# Substitutions in a nanobody modelled against a *Sphingomonas* HIRAN domain

The target was a HIRAN domain-containing protein from *Sphingomonas*, possibly represented here by a single domain. The binder was a 123-residue nanobody (VHH).

Target sequence: MGCNDFSLPAVGEVYDNEDGTSRQDELRLLVPGDVLALVREPDNPHDRMAVAIFTARGVRVGYLRRDRAVWVGSKIDRGYPINVIVERVKGAHLQGAKLGLVMRVNMDGEEPELDEQPVRRAAA

Starting nanobody: QVQLQESGGGLVQAGDSLRLSCAASGRIFRTRAMGWFRQAPGKEREFVAASDRRTSYADSVKGRFTISRNNAKNTVYLQMNSLKPEDTAVYYCVAIIVERLSDDGGSGNGLYWGQGTQVTVSS

The predicted pose of the binder on its target:
């Protein structure tokens, strides 16, 4: 992955947010291509380098892994136009399984492209 | 830099309609997603509606509220029909926006909130 688009898994999807909203419930609503935002949380009491992942509904669904958060956070601080979409939700068809999020990321202002994604999806 | 400005709030009677608008301005390359939250007095902020490639609604407003966008104007609308007293709240615009590249050193984190517009529905 030396190109501008790359895949990035989330961490922390299994925990609820401090306001009581469920990350797992929000993940159930996501489909490939849905827009996401990466947001630095410098006031995070557990990790000042934390980078949170938010959906278009304003719900946090996880964080970047620490080593990725440092690198991506630097790009955010330097004003890179970072575009993020849902690549897939892992575990979506497994009863009882915790869901995971894989993102597709571009840092050059381009819309990320999904390989082998469905050409069309029905609206929910 | 990027600012969201809501408008269209007000005082109405139960059964009336209102249309909220929220325009994004500033260093915008593309508006990727926009949506609405609301917060009633003494309650937590709750999701109302969102629009990116598709629309989604909270169950409490389905069938009564409609979200729409004008991407050329970086603007989202919320048409609220059949308003009820429990719809009384401050309504907040939320957006995921790609900023134009800048040398100001600002964070391009992409998630923005408006200051809110009051909607009051009297019985």
């Amino acid at each position: 992955m030396g190109c501008n688009d790359f895949s990035l898994p989330a961490v922390g999807e299994v925990y609820d947010n401090e306001d009581g909203t469920s990350r797992q419930d929000e993940l159930r609503l996501l489909v490939p291509g849905d827009v996401l935002a990466l947001v630095r949380e410098p006031d995070n009491p557990h990790d000042r380098m934390a980078v949170a992942i938010f959906t278009a509904r304003g719900v946090r669904v996880g964080y970047l892994r620490r080593d990725r958060a440092v690198w991506v956070g630097s790009k955010i601080d330097r004003g890179y136009p970072i575009n993020v979409i849902v690549e897939r939700v892992k575990g979506a068809h497994l009863q009882g399984a915790k869901l995971g999020l894989v993102m597709r990321v571009n840092m050059d202002g381009e819309e990320p492209e999904l390989d082998e994604q469905p050409v069309r999806r029905a609206a929910a | 830099q990027v600012q969201l400005q809501e408008s269209g709030g007000g005082l109405v009677q139960a059964g009336d309609s209102l249309r909220l608008s929220c325009a994004a301005s500033g260093r915008i390359f593309r508006t990727r997603a926009m949506g609405w939250f609301r917060q009633a007095p003494g309650k937590e902020r709750e999701f109302v509606a969102a629009s990116d490639r598709r629309t989604s609604y909270a169950d409490s407003v389905k069938g009564r509220f409609t979200i729409s966008r004008n991407n050329a104007k970086n603007t989202v609308y919320l048409q609220m029909n059949s308003l009820k007293p429990e719809d009384t709240a401050v309504y907040y615009c939320v957006a995921i926006i790609v900023e134009r590249l800048s040398d100001d050193g600002g964070s391009g984190n992409g998630l923005y909130w408006g200051q809110g517009t009051q909607v009051t529905v009297s019985s």

The site comprised mainly target loops and strands, around Leu29–Val39, Thr55–Gly58, Gly79–Asn83 and Asp108–Glu111. It combined nonpolar side chains such as Val35 and Pro81 with the charges of Asp34, Arg57 and Glu111. Numbering is sequential along each chain and follows no antibody scheme.

All structures and effects on binding were computational predictions, and none was measured. Each round altered the best design so far, termed the baseline, and was judged against it.

## Round 1: R32L/N109F

On this prediction, R32L/N109F would make binding much weaker. In CDR1, Arg32 had lain against target Val35 and Asn83, hydrogen-bonded to the Val84 backbone and formed a salt bridge with Glu111. Asn109 in CDR3 had only grazed the target. The variant could not be placed reliably. Leucine cannot supply arginine's polar interactions, a plausible cause, although Phe109 may also have contributed.

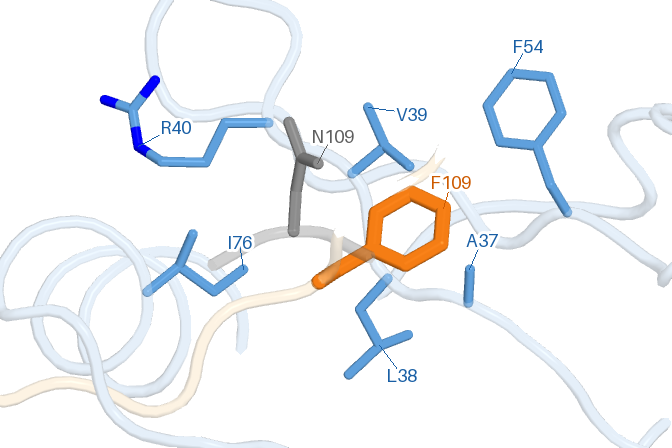
N109F overlaid on the earlier pose near target Ala37, Leu38 and Val39, with the old side chain gray, the new one orange and target residues blue. Dashes in these pictures mark polar contacts in a single prediction; some don't hold up in repeat predictions, and the text doesn't count them.

## Round 2: R54E/L101M

The predicted interaction between the target and the R54E/L101M variant suffered severely. Arg54 in CDR2 had paired with target Asp34, touched Val31 and hydrogen-bonded to the Leu29 backbone, while Leu101 in CDR3 rested on Pro81. No dependable pose remained. Placing glutamate near Asp34 probably turned attraction into repulsion, but its effect was not separated from that of methionine.

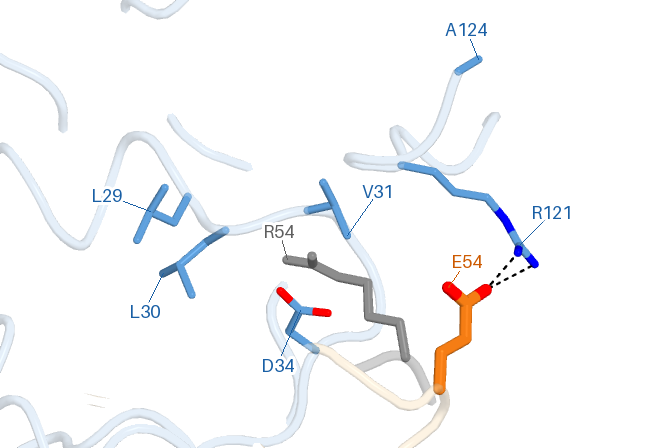
R54E near target Leu29, Val31 and Asp34.

## Round 3: S107R

S107R made predicted binding weaker. Ser107 in CDR3 had no persistent target contact, and the arginine variant had no trustworthy pose, so the contacts left the loss unexplained.

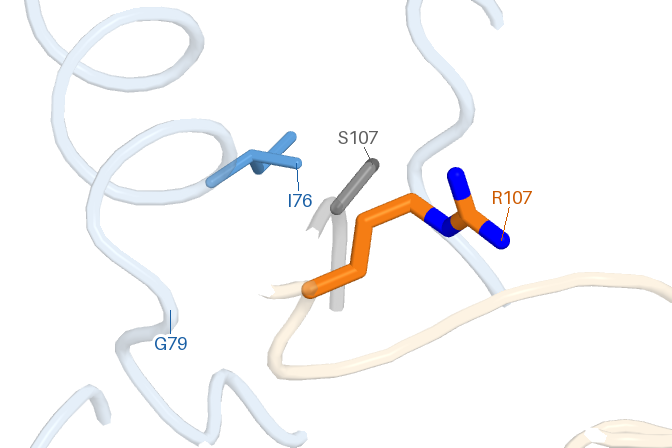
S107R with target Ile76 and Gly79.

## Round 4: R32F/L101Q

Model output for R32F/L101Q indicated greatly impaired binding, and the complex was poorly defined. Phenylalanine removed the charge with which binder Arg32 had engaged target Glu111, while glutamine put a polar group where Leu101 had met the nonpolar ring of target Pro81. Either could have been responsible.

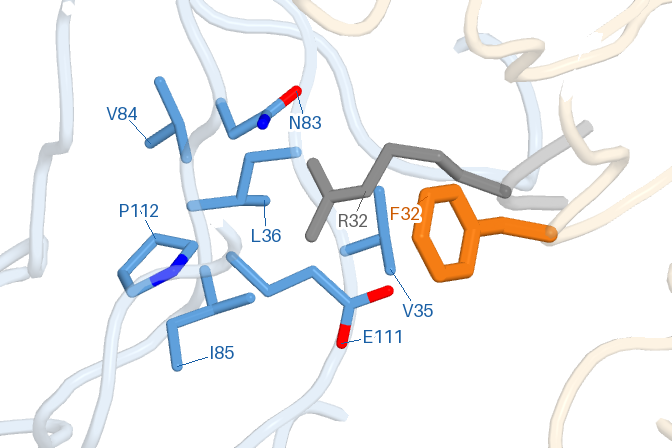
R32F among target Val35, Asn83, Val84 and Glu111.

## Round 5: R53G/N109L

Modelling suggested that, upon R53G/N109L, the binder lost much of its affinity. Arg53 in CDR2 had hydrogen-bonded to the backbone of target Pro32 and lain against Gly33, whereas Asn109 was peripheral. The new orientation was uncertain. Glycine may have removed an anchor and loosened CDR2, or leucine may have been poorly accommodated in CDR3.

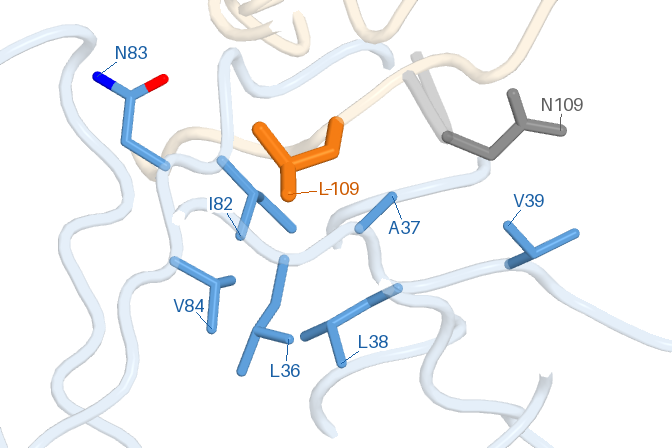
N109L overlaid on the earlier pose near target Ala37, Leu38 and Val39.

## Round 6: G110E

On this prediction, G110E would weaken binding. Gly110 in CDR3 had just brushed target Ala37, and the variant lacked a convincing pose. The size or charge of glutamate may have been unsuitable beside this nonpolar residue.

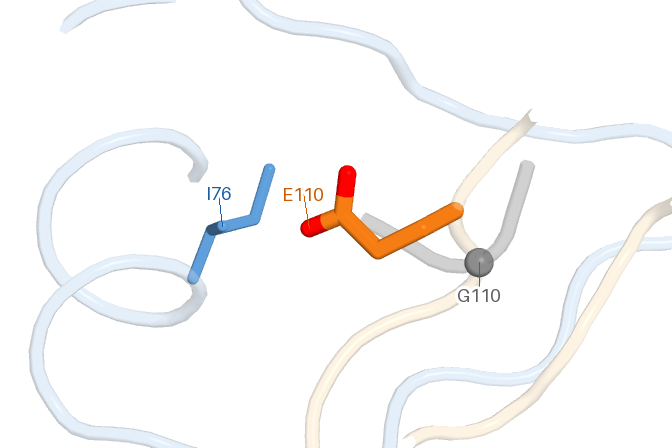
G110E with target Ile76.

## Round 7: G110S

The modelled interaction with the target was essentially unaffected by G110S. Binder Ser110 made no lasting contact, in place of glycine's faint one with target Ala37. The position apparently tolerated a small, neutral side chain without profiting from it, and the baseline was kept.

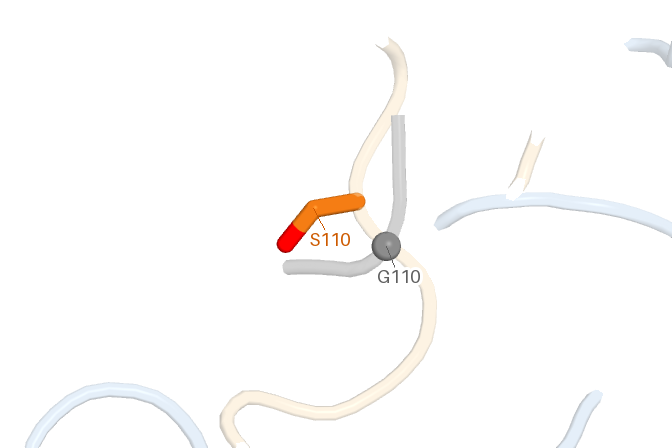
G110S, with no target residue close enough to be drawn.

## Round 8: G105E/L111F

G105E/L111F made computed binding weaker. Within CDR3, Gly105 had no regular target contact, while Leu111 lay against target Phe54. With no reliable pose for the variant, the loss could not be assigned to the added charge or to the larger ring. The starting design remained the baseline.

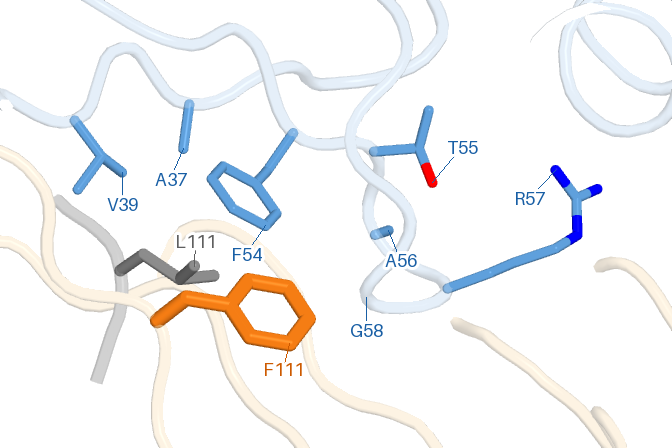
L111F near target Val39, Phe54, Ala56 and Gly58.

## Round 9: S56Y

Model output for S56Y indicated improved binding. Ser56 in CDR2 had hydrogen-bonded to target Arg57, and tyrosine packed against that residue instead. An aromatic ring offers a broad face to an arginine side chain, which probably outweighed both the lost hydrogen bond and the loss of binder Ile96's contacts with target Leu36 and Ala56. S56Y entered the baseline.

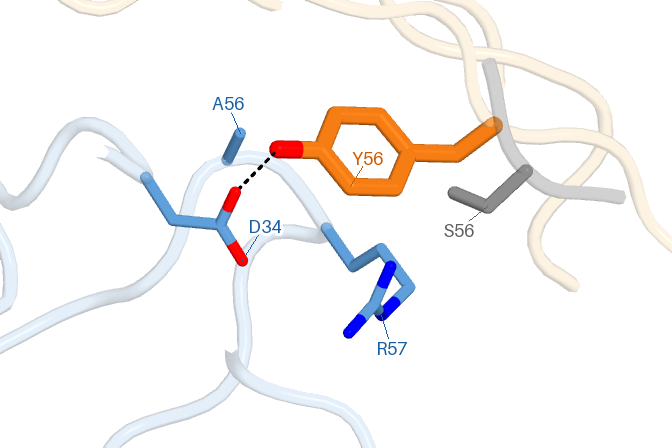
S56Y beside target Asp34, Ala56 and Arg57.

## Round 10: Y56F/S107R

Modelling suggested that Y56F/S107R cost the binder affinity. Phe56 still lay on target Arg57. Arg107, replacing a serine that skimmed target Ile76, reached Pro81 and formed a main-chain hydrogen bond with Gly79, while binder Phe29 lost contact with target Gly109. The added contacts thus brought no net benefit. Because S107R had been unfavorable alone, the decline could not be attributed specifically to removing the tyrosine hydroxyl.

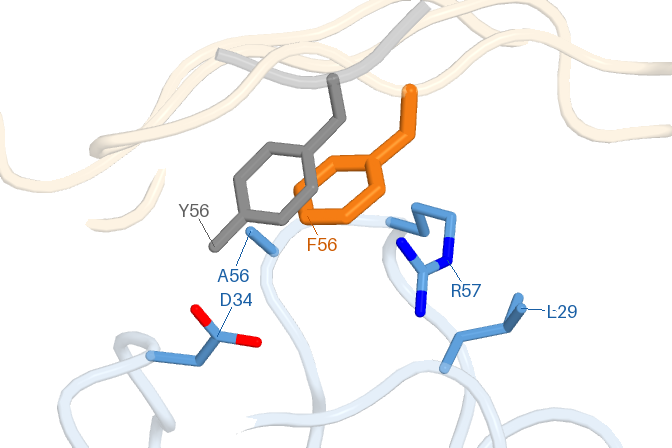
Y56F with target Leu29, Asp34 and Arg57.

## Round 11: R32W

On this prediction, R32W would make binding far weaker. In the baseline, binder Arg32 contacted target Val35, hydrogen-bonded to Asn83 and paired with Glu111. With tryptophan, no credible pose was found. This substitution isolated position 32 and suggested that a bulky, neutral ring could not replace a flexible, positively charged chain.

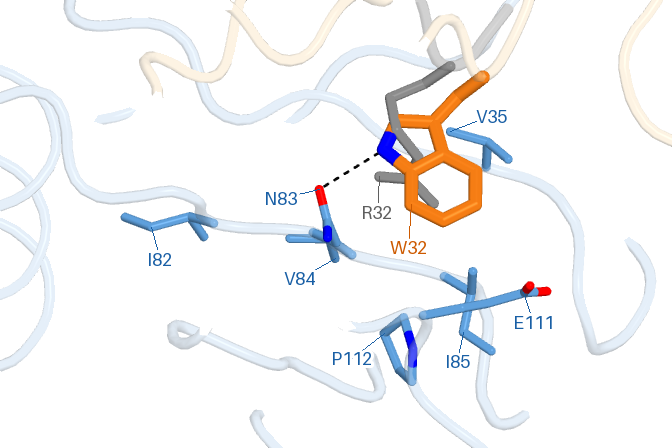
R32W among target Val35, Asn83 and Glu111.

## Round 12: R32H/R54N

The computed interaction between the target and the R32H/R54N variant suffered badly, and the binder's placement became uncertain. The two arginines had formed salt bridges with target Glu111 and Asp34, respectively. Histidine and asparagine are shorter and largely or wholly neutral, so polarity alone appeared insufficient at one or both positions.

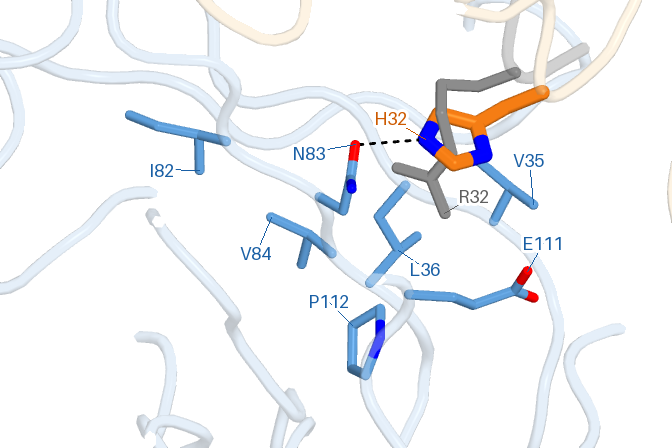
R32H near target Val35, Asn83 and Glu111.

## Round 13: R30L/R53Y

R30L/R53Y made predicted binding much weaker. Arg30 in CDR1, initially paired with target Glu111, now only grazed that region, and binder Arg53 only skimmed target Gly33. The variant had no well-defined pose, and such marginal contacts did not account for so large a loss.

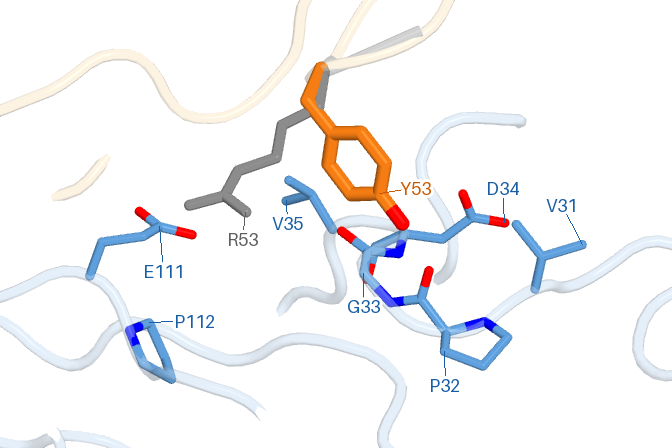
R53Y overlaid on the earlier pose near target Pro32, Gly33 and Asp34.

## Round 14: R32K/L111F

Model output for R32K/L111F indicated stronger binding. Lys32 preserved arginine's packing on target Val35 and Asn83, its hydrogen bond to Asn83 and its salt bridge with Glu111. Phe111 kept leucine's contact with target Phe54 and exchanged Val39 for Ala56 and Gly58, while binder Val98 gained contact with Asn83.

Lysine's success where uncharged replacements had fared poorly supported a need for positive charge at position 32. The ring at 111 may have covered its patch better, though neither substitution could be credited alone. The result also cast suspicion on G105E in round 8, albeit on a different baseline. Both substitutions were carried forward.

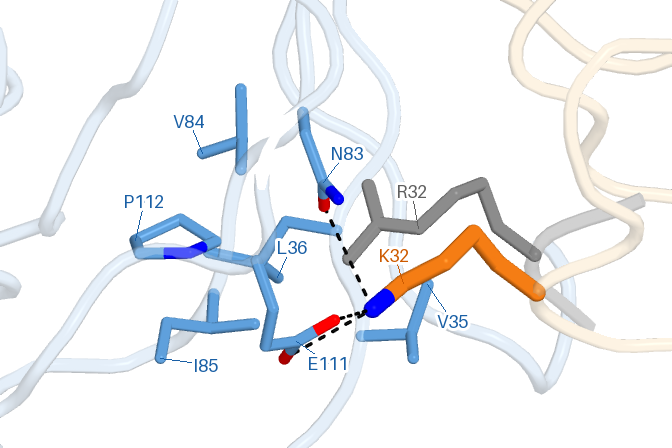
R32K among target Val35, Asn83 and Glu111.

## Round 15: N109Y

Modelling suggested that, upon N109Y, the binder lost considerable affinity. Asn109 had by now acquired a hydrogen bond to the backbone of target Leu38. Tyrosine instead lay on Val35, Asn83 and Val84 in a shifted pose, in which binder Lys32 lost Asn83 and Val98 lost Pro81. The ring apparently competed for the surface used by Lys32. Poor tolerance of bulk would also fit the earlier Phe109 and Leu109 variants.

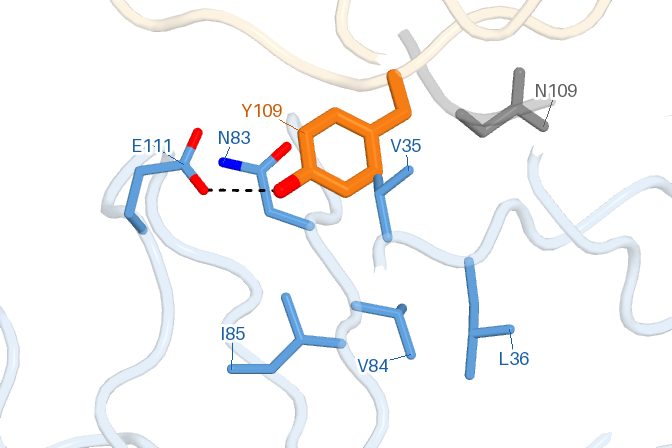
N109Y near target Val35, Asn83 and Val84, with the old binder overlaid on the new pose.

## Round 16: S107R

On this prediction, S107R would make binding weaker. Serine had lightly touched target Ile76, and arginine added only a glancing contact with Gly79, while binder Phe111 lost its packing on target Phe54. Arginine may have disturbed CDR3, which would be consistent with its poor showing on both earlier baselines.

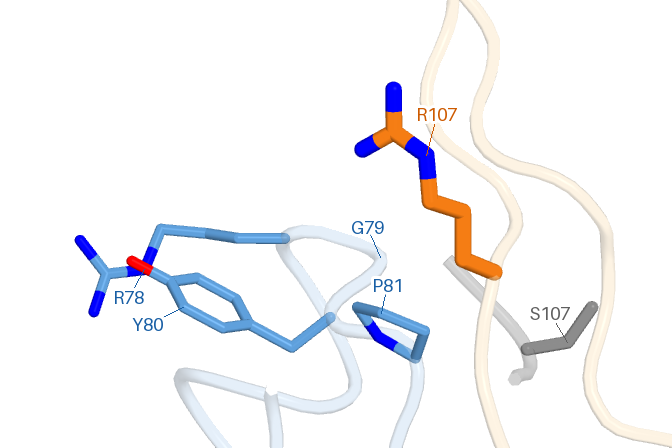
S107R near target Arg78, Gly79 and Pro81, with the old binder overlaid on the new pose.

## Round 17: R30I

The predicted interaction between the target and the R30I variant benefited. Binder Arg30 had loosely bordered target Asn83 and Gly109–Glu111, whereas isoleucine grazed only Gly109. Binder Phe29 lost its contact with Gly109, but in CDR3, Arg100 gained packing on target Pro81 and Leu101 a main-chain hydrogen bond with Gly79.

The gain therefore seemed indirect, perhaps reflecting better seating of the loops. Tolerance of isoleucine also hinted that R53Y had been the greater burden in round 13. R30I joined the baseline.

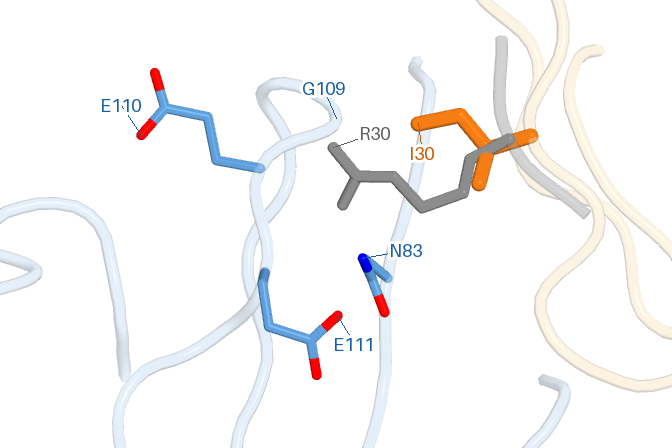
R30I near target Asn83, Gly109 and Glu111.

## Round 18: I96L

I96L made modelled binding much weaker. Ile96 in CDR3 had packed on target Val35 and Ala37, and leucine retained only Ala37. Binder Lys32, Ala50 and Val98 also lost their respective contacts with target Asn83, Ala56 and Ile82. Since the two side chains are isomers, the position of the branch probably mattered for seating the wider interface. The substitution was discarded.

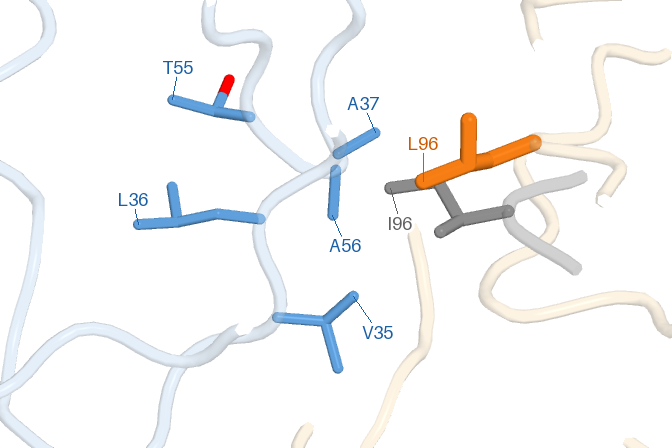
I96L beside target Val35, Leu36 and Ala37.

## The resulting design

The best design, from round 17, carried R30I/R32K/S56Y/L111F. Its interface was modelled with confidence, and it was predicted to bind far better than the starting nanobody.

Final sequence: QVQLQESGGGLVQAGDSLRLSCAASGRIFITKAMGWFRQAPGKEREFVAASDRRTYYADSVKGRFTISRNNAKNTVYLQMNSLKPEDTAVYYCVAIIVERLSDDGGSGNGFYWGQGTQVTVSS

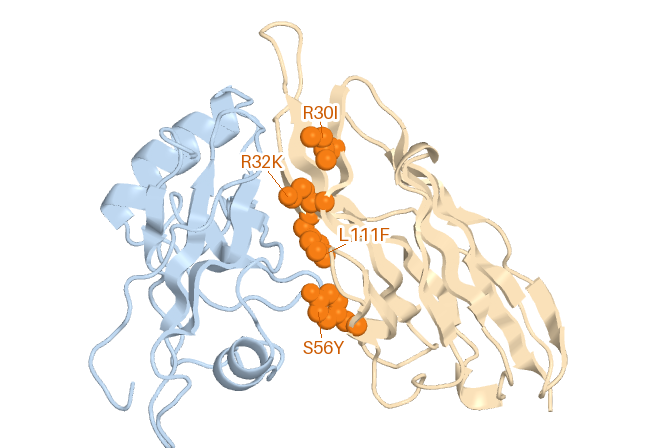
The whole final complex, with the target pale blue, the binder pale orange and side chains differing from the start shown as orange spheres.

## What the predictions favored at this site

The predictions favored a flexible, positively charged side chain at binder position 32, lysine or arginine, crossing target Val35 and Asn83 to reach Glu111. Isoleucine was preferred to leucine at 96, against Val35 and Ala37. Tyrosine suited position 56, where it lay on target Arg57 and, in the final model, hydrogen-bonded to Asp34. Arginine was best retained at 54, opposite Asp34, and at 53, beside Gly33, although both were changed only in combination with other positions.

Binder Val98, Arg100 and Leu101 covered the target's Gly79–Asn83 stretch. Phenylalanine at 111, which ended against target Gly58, was favored together with Lys32, and isoleucine was preferred to a loosely engaged arginine at 30.

The models argued against uncharged residues at binder position 32, bulky residues at 109, arginine at 107 and glutamate at 110. Variants with glutamate at 54 or 105 also fared poorly, on less direct evidence. Overall, the predictions favored preserving the salt bridges and close nonpolar fit around target Asp34, Val35 and Glu111, and adding bulk only where it left that arrangement intact.